Engineer: How does an antibody grip loops rich in glycine and cysteine, with few large side chains to hold and a charged helix next door? That is the problem on the bacterioferritin-associated ferredoxin from Clostridium.

The target sequence is MSLEQIVCLCNGVTYAQVREAMAQGARTVQDIQAATGAGDVCGGCIERIEKILGDVCTCRNVSTEEVVKAIQNGDTTVEKVGVTTGAGTACGKCKCVIESLIESNK

The starting Fv is VH: QVQLQQSGPELVKPGVSVKISCKASGYTFTKYIIYWVKQRPGQGLEWIGWIKPDSGRTKYNEKFKGKATLTADTSSSTASMQLSSLTSEDSAVYFCARFGTTGKEYWGQGTSVTVSS VL: DIVLTQSPASLAVSLGQRATISCRASESVESEGTNSMNWYQQKPGQPPKLLIYRVSRLGSGIPARFSGSGSRTDFTLTINPVEADDVATYYCQQVDGEDITFGSGTKLEIK

In silico complex, binder last:
């Protein structure tokens, strides 16, 4: 949850760095590795990154899959996604990633 | 090619400090943690701490808090470790190391520190 | 603090035979449903060399006669067959969150 939390010790990758890559369009572990230098030698890094990629809004416990389904069903704004799923309605930290998901799933 | 080049051997008297350098090349220095390891003669490996060069954030093994100080200079791509108040227990080979992304790791060649009485 | 205890402390094995080295963690190293354990080979005067990572994956350029297995608290490095070049000390290593821990070490000799 903390932006400064290390999610990949091997390469010193923080939660903030993973979230920024997601806002810039990263969707897979490979995308995150290319953007951040995250590795796999120290174990657990890939699994933590997979969890972050799947949980777009931790404040409301809303999955990336739930948000993508709302977009595919016609929610074309962060506000509408928020009404349907609750994503982005508590802390607002995930709004940039939701915007990126809307852009890539239209 | 990734390389970690450590400074040369040190022969020092008890009570002084020493600084060991680890110059990185062949990769983006700020993307990777550098960690440090101690090995006394005939003994195993002990983790000292790590430094994240882009922020200067460190984590130390509790055993080495107050003994070791880790720094990084991004302009020269150099990580450094200062060992303070040297005693005979500090006589060892010290390594810097970096994890890799494809089943590889990179280690410096080691720096021998000898604390003579 | 996780302590990694290796057994045996030293091992003598004939050429062509199997060597088995154990690493036991003082508490489970399982995280997010996976186990993190690395193995290193060190020869005198040299830095350690990565053999195995994430329990069972071969390091770059490492021959398949090295293998790793285990979970939670009990991990094994196997060398089969043992060759003369394998005379070295072997260490297990775990990364526990932000802490790095090495095992006690096992010296391998040819008898």
């Amino acid at each position: 949850m903390s932006l400064e939390q290390i999610v990949c010790l091997c390469n010193g990758v923080t939660y903030a760095q993973v979230r920024e890559a997601m806002a810039q369009g990263a969707r897979t572990v490979q995308d995150i590795q290319a953007a951040t230098g995250a590795g796999d030698v120290c174990g657990g890094c890939i699994e933590r990154i997979e969890k972050i990629l799947g949980d777009v809004c931790t404040c409301r416990n809303v999955s990336t899959e739930e948000v993508v389904k709302a977009i595919q069903n016609g929610d074309t704004t962060v506000e509408k996604v928020g009404v349907t799923t609750g994503a982005g309605t508590a802390c607002g930290k995930c709004k940039c990633v939701i915007e990126s998901l809307i852009e890539s799933n239209k | 090619q990734v390389q970690l080049q450590q400074s040369g051997p040190e022969l020092v008297k008890p009570g002084v400090s020493v600084k060991i350098s680890c110059k990185a090349s062949g990769y983006t220095f700020t993307k990777y943690i550098i960690y440090w390891v101690k090995q006394r003669p005939g003994q195993g490996l002990e983790w000292i701490g790590w430094i994240k060069p882009d922020s200067g954030r460190t984590k130390y093994n509790e055993k080495f808090k107050g003994k070791a100080t880790l720094t990084a200079d991004t302009s020269s791509s150099t990580a450094s470790m200062q060992l303070s108040s040297l005693t005979s227990e500090d006589s060892a080979v010290y390594f810097c190391a970096r994890f890799g992304t494809t089943g590889k790791e990179y280690w410096g060649q080691g720096t021998s520190v000898t604390v003579s009485s | 603090d996780i302590v990694l205890t290796q057994s045996p402390a030293s091992l003598a094995v004939s050429l062509g035979q199997r060597a088995t080295i154990s690493c036991r963690a003082s508490e489970s190293v399982e995280s997010e449903g996976t186990n993190s354990m690395n193995w290193y080979q060190q020869k005198p005067g040299q830095p350690p060399k990565l053999l195995i990572y994430r329990v069972s994956r071969l390091g770059s350029g490492i021959p398949a006669r090295f293998s790793g297995s285990g979970s939670r608290t009990d991990f094994t490095l196997t060398i089969n067959p043992v060759e003369a070049d394998d005379v070295a000390t072997y260490y297990c290593q775990q990364v526990d969150g932000e802490d790095i821990t090495f095992g006690s070490g096992t010296k391998l000799e040819i008898k």

Analyst: Numbering runs sequentially along each chain, and residues without a VH or VL label are the target's. Every structure and outcome here is computed, with no experimental confirmation. The starting Fv, our first reference, has no reliably placed complex.

Engineer: Does a candidate with VH I33T and VL S36R improve on it?

Analyst: No, predicted binding declines. CDR-H1 trades a hydrophobic side chain for a small polar one, and CDR-L1 gains a positive charge. Neither version docks convincingly, so contacts cannot say why.

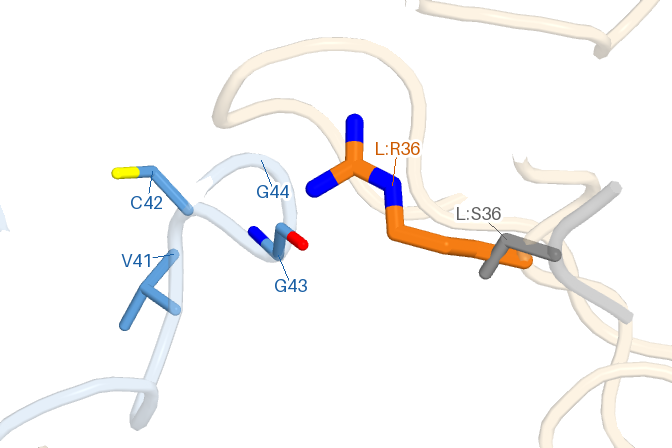
VL S36R near Val41, Cys42 and Gly43, with the old binder overlaid on the new pose, the old side chain gray, the new orange and target residues blue. Throughout, dashed lines are the polar contacts of just the one model drawn; the text counts only contacts that most of the models share.

Engineer: Which binds more tightly, the reference or a candidate with VH K31M, VH G100W and VL T34Y?

Analyst: The reference, in the prediction. These add hydrophobic or aromatic surface to three loops and remove a flexible CDR-H3 glycine, without settling the pose.

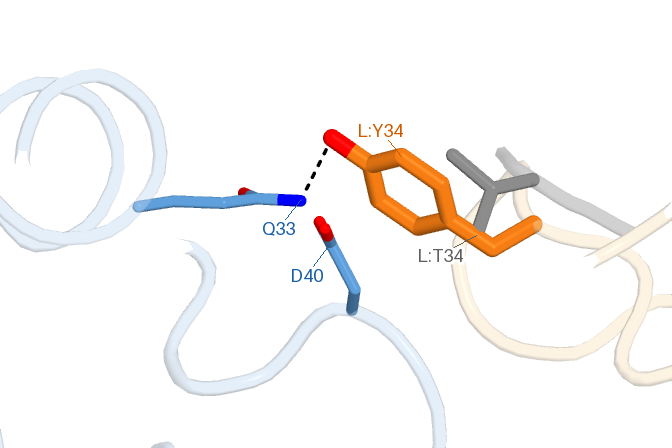
VL T34Y near Gln33 and Asp40, with the old binder overlaid on the new pose.

Engineer: What do VH F99E and VL S36N do to affinity?

Analyst: Predicted affinity decreases. An acid replaces a CDR-H3 ring, which could be costly if buried, but the placement is too uncertain to blame either mutation.

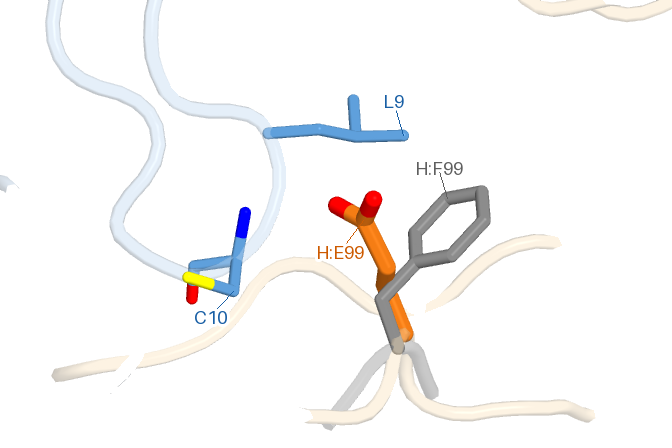
VH F99E near Leu9 and Cys10, with the old binder overlaid on the new pose.

Engineer: What is the net effect of VH T102V with VL S31R and V95I?

Analyst: No net effect is predicted. Two CDR3 positions become greasier and CDR-L1 gains a charge, yet docking remains unresolved. The reference stays.

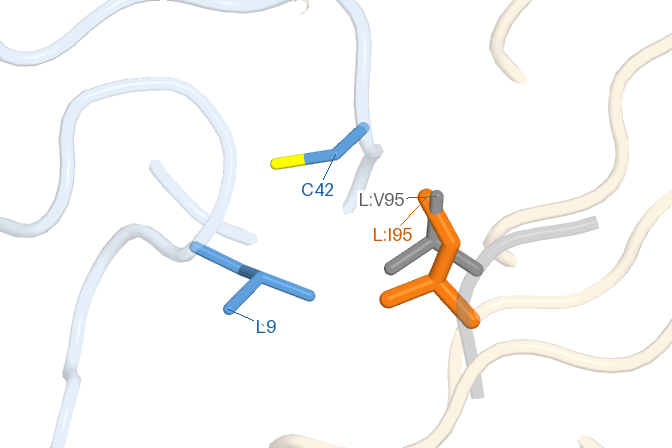
VL V95I beside Leu9 and Cys42.

Engineer: With VH F99M and VL R57L, is binding tightened or loosened?

Analyst: Loosened, by the look of the model. CDR-H3 swaps a ring for a flexible chain and CDR-L2 loses a charge, with no dependable contacts to explain the drop.

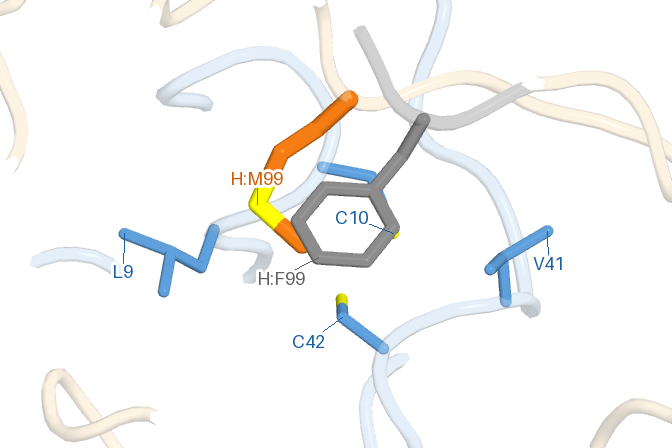
VH F99M beside Leu9, Cys10, Val41 and Cys42.

Engineer: Does binding improve with VH W50P, G100L and T101R?

Analyst: No, computed binding declines. Proline removes a broad aromatic face from CDR-H2 while CDR-H3 grows bulkier. Any of these could hurt, and the pose is still undefined.

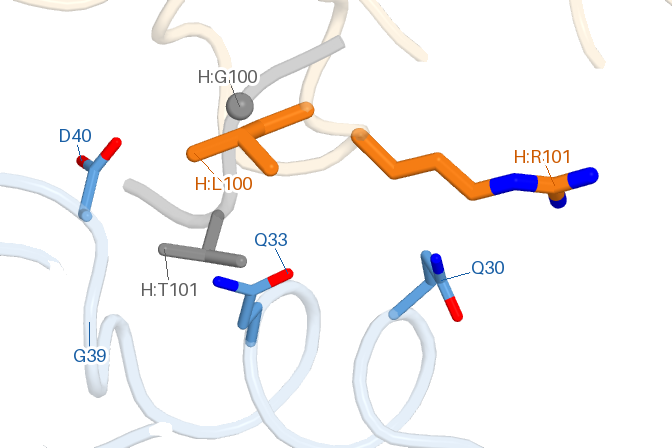
VH T101R and G100L near Gln30, Gln33, Gly39 and Asp40, with the old binder overlaid on the new pose.

Engineer: How does VL I100P compare with the reference?

Analyst: The reference is predicted to bind more tightly. Proline shortens a hydrophobic side chain and constrains the CDR-L3 backbone, though neither model is firm enough to show which matters.

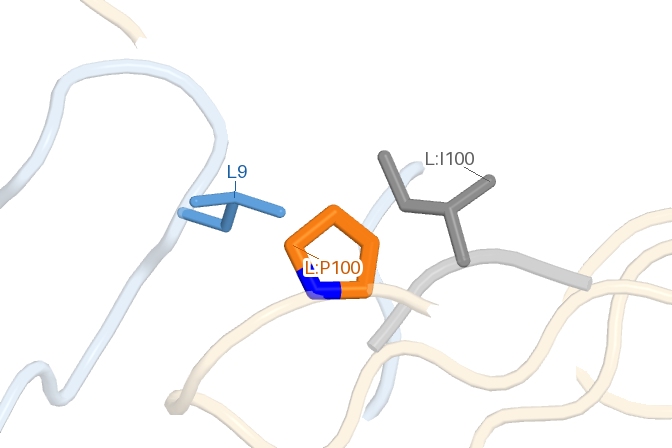
VL I100P beside Leu9.

Engineer: How does VH Y32A affect affinity?

Analyst: Predicted affinity increases, and this becomes the reference. A credible pose emerges, with VH Ala32 in CDR-H1 just grazing Cys10 and Asn11. Since alanine contributes so little contact, I infer that removing the ring lets the target approach.

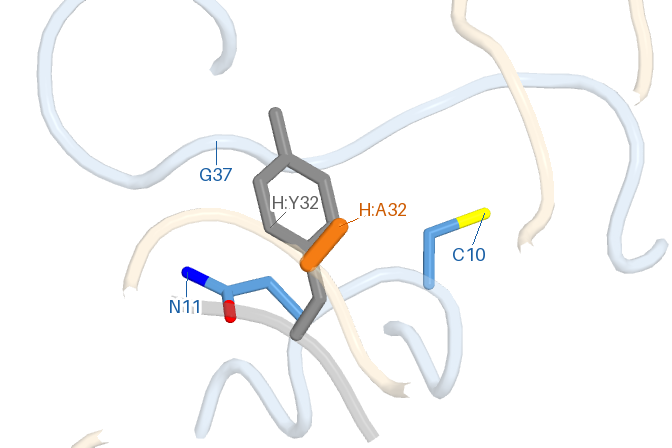
VH Y32A beside Cys10, Asn11 and Gly37.

Engineer: What is the net effect of adding VH F99G and T102S?

Analyst: A predicted net gain, so both carry forward. VH Phe99 rests against Cys10 and Cys42, whereas glycine only brushes them and Val41. VH Thr102 hardly reaches Asp40, but serine makes a backbone hydrogen bond to it, as VH Gly100 and Gly103 now do. VL Val95 also settles against Gly43, although VL Glu32 loses its salt bridge with Lys51. A slimmer CDR-H3 seems to fit closer around Asp40, but the two mutations cannot be credited separately.

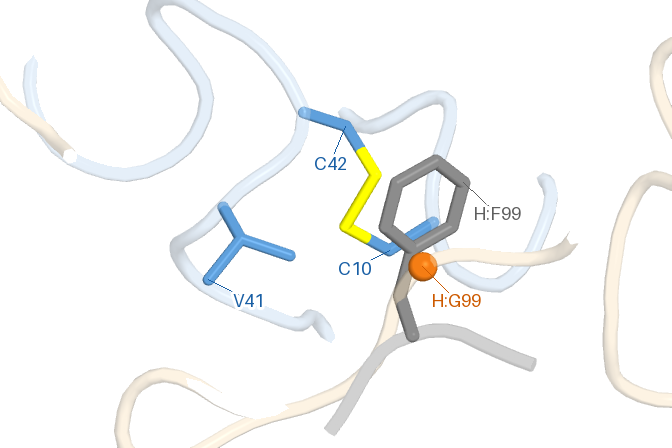
VH F99G beside Cys10, Val41 and Cys42.

Engineer: Does VH G99I tighten or loosen binding?

Analyst: It loosens it sharply in the model. Glycine's light contact with Cys10, Val41 and Cys42 gives way to no reliable pose at all. A branched side chain probably crowds this close approach.

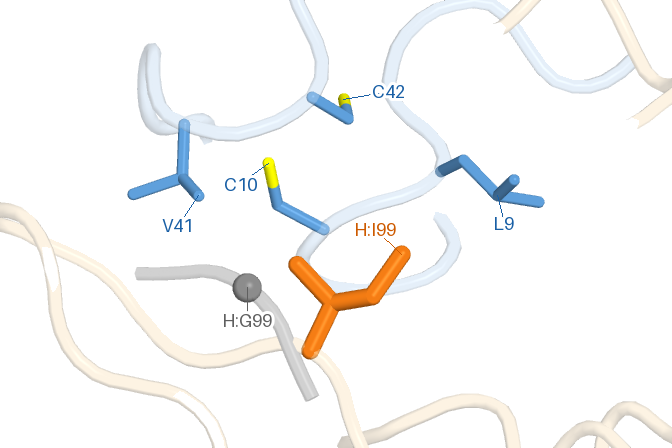
VH G99I beside Leu9, Cys10, Val41 and Cys42.

Engineer: Is binding improved by VH I33M?

Analyst: No, predicted binding falls steeply. VH Ile33 nestles against Leu9 and Gly12 while its backbone hydrogen-bonds to that of Cys10. With methionine the pose becomes uncertain, suggesting that shape matters here as well as hydrophobicity.

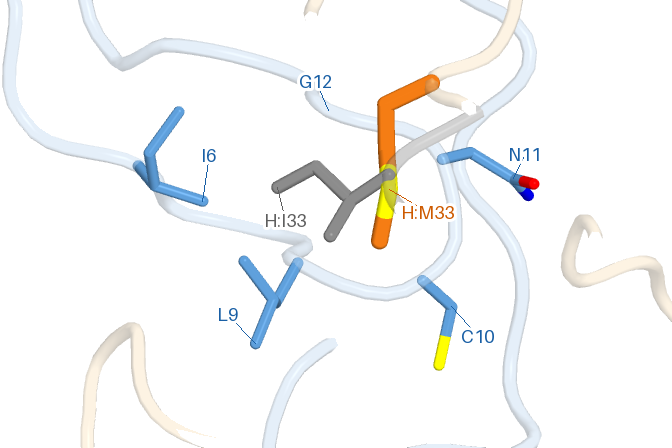
VH I33M beside Ile6, Leu9, Cys10 and Gly12.

Engineer: Which binds more tightly, the reference or a candidate with VH G99Y and S102V?

Analyst: The reference, by a wide predicted margin. Tyrosine presses on Cys10 and Val41, and VL Arg54 gains a salt bridge with Asp40. But valine only skims Asp40 and Val41, losing serine's hydrogen bond. The backbone bonds from VH Ile33 to Cys10 and VH Gly100 to Asp40 go too, as does VH Thr101's packing on Gly39. The added bulk plausibly pushes the backbones apart.

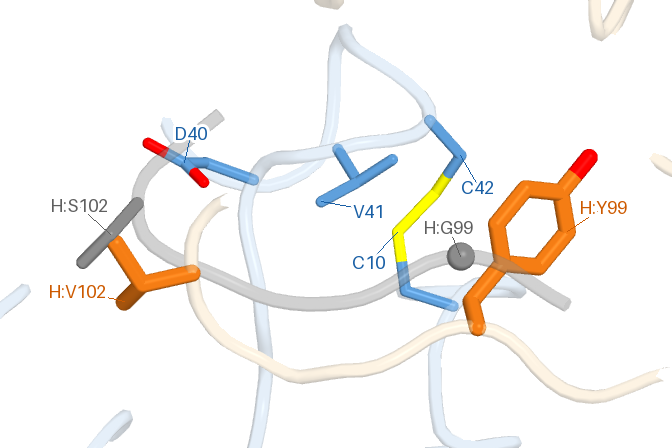
VH G99Y and S102V beside Cys10, Asp40, Val41 and Cys42.

Engineer: What does VL R54K do to affinity?

Analyst: Predicted affinity decreases greatly. VL Arg54 in CDR-L2 lies against Ile46 and forms a salt bridge with Glu47. Lysine keeps the charge, yet the pose is no longer trustworthy, so arginine's reach and flat guanidinium group probably matter.

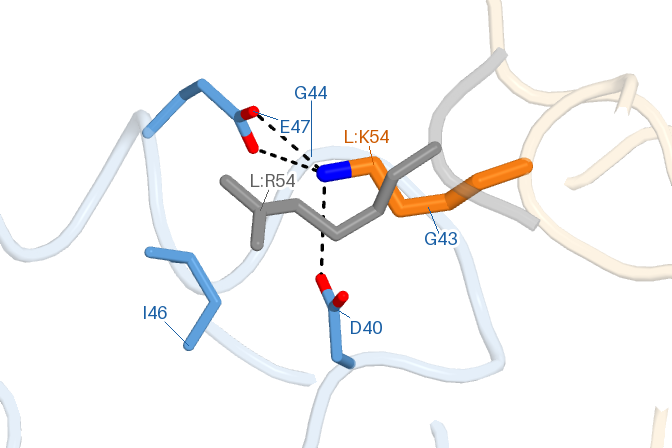
VL R54K near Asp40, Gly43, Ile46 and Glu47.

Engineer: What is the net effect of VH I33V and S102M with VL S31A?

Analyst: A large predicted loss, with no settled pose. VL Ser31 has no consistent contact to lose, so suspicion falls on shortening VH Ile33 against Leu9 and enlarging VH Ser102 beside Asp40. Either or both could be responsible.

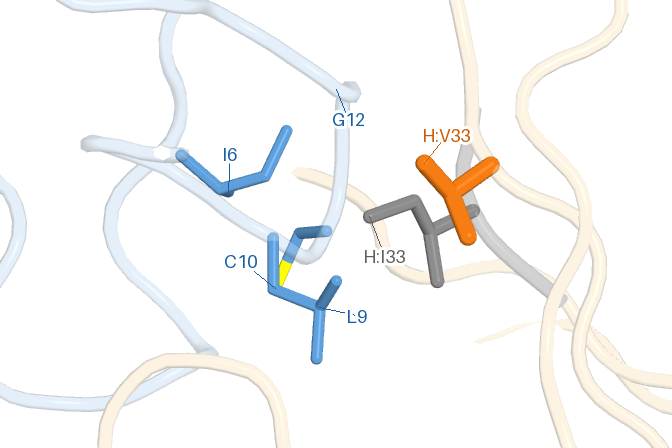
VH I33V beside Ile6, Leu9, Cys10 and Gly12.

Engineer: With VH E105A, is binding tightened or loosened?

Analyst: Tightened, according to the model, making this the reference. This CDR-H3 position only grazes Val41 before and after. VL Gly97 gains a backbone hydrogen bond to Arg48, while VL Ser36 loses packing on Gly43 and VL Val95 on Cys42. Removing an acid near the Asp40 loop may help, but the contacts offer no clear explanation.

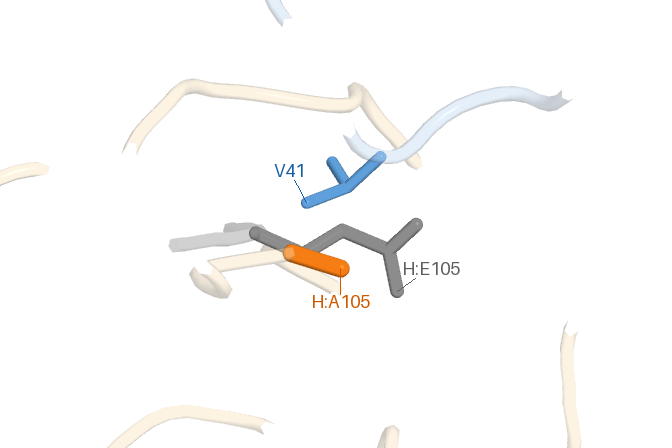
VH E105A beside Val41.

Engineer: Does binding improve with VL V29D, Y53F and G97N?

Analyst: Yes, predicted binding improves, and all three are kept. VL position 29 makes no lasting contact either way. In the framework, VL Phe53 covers Asp40 and Val41 as tyrosine does, so the hydroxyl looks dispensable. VL Asn97 gives up the bond to Arg48 and brushes Gln5, while VL Arg54 adds a salt bridge with Glu50. That bridge may contribute, but no mutation is isolated.

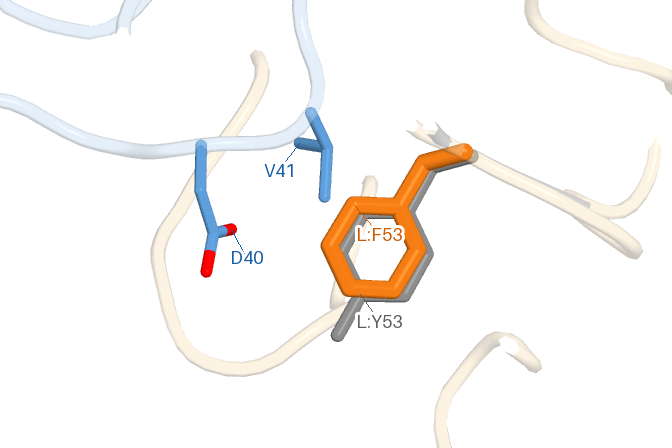
VL Y53F beside Asp40 and Val41.

Engineer: Which design is best overall?

Analyst: That last candidate, carrying VH Y32A, F99G, T102S and E105A with VL V29D, Y53F and G97N. It is predicted to bind far better than the start, with moderate confidence in its interface.

Its sequence is VH: QVQLQQSGPELVKPGVSVKISCKASGYTFTKAIIYWVKQRPGQGLEWIGWIKPDSGRTKYNEKFKGKATLTADTSSSTASMQLSSLTSEDSAVYFCARGGTSGKAYWGQGTSVTVSS VL: DIVLTQSPASLAVSLGQRATISCRASESDESEGTNSMNWYQQKPGQPPKLLIFRVSRLGSGIPARFSGSGSRTDFTLTINPVEADDVATYYCQQVDNEDITFGSGTKLEIK

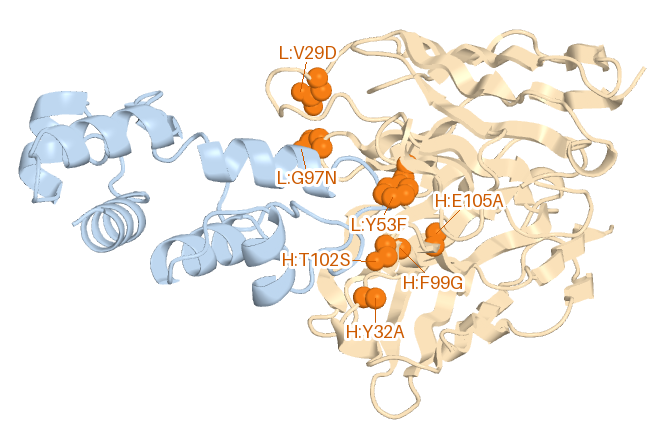
The whole final complex, with the target pale blue, the binder pale orange and side chains that differ from the start as orange spheres.

Engineer: So what does this target want from a binder?

Analyst: The predictions favor a close backbone fit with hydrophobic support. Around Ile6 and Leu9, that support comes from VH Ile33 and Trp50 and VL Val95 and Ile100, while VL Leu50 and Phe53 cover Val41. VH Gly100, Ser102 and Gly103 hold Asp40 through backbone hydrogen bonds. Polar side chains meet exposed target backbone: VH Arg57 at Glu4, and VL Glu98 at Ile6, Asn38 at Val41 and Gln93 at Cys42. On the helix, VL Arg54 pairs with Glu47 and Glu50, and VL Ser36 also hydrogen-bonds to Glu47.

The models prefer small residues at VH 32, 99, 102 and 105, isoleucine at VH 33 and arginine at VL 54. They argue against adding bulk where CDR-H3 meets the cysteine loops, and against assuming that methionine can stand in for isoleucine, or lysine for arginine, at these anchors.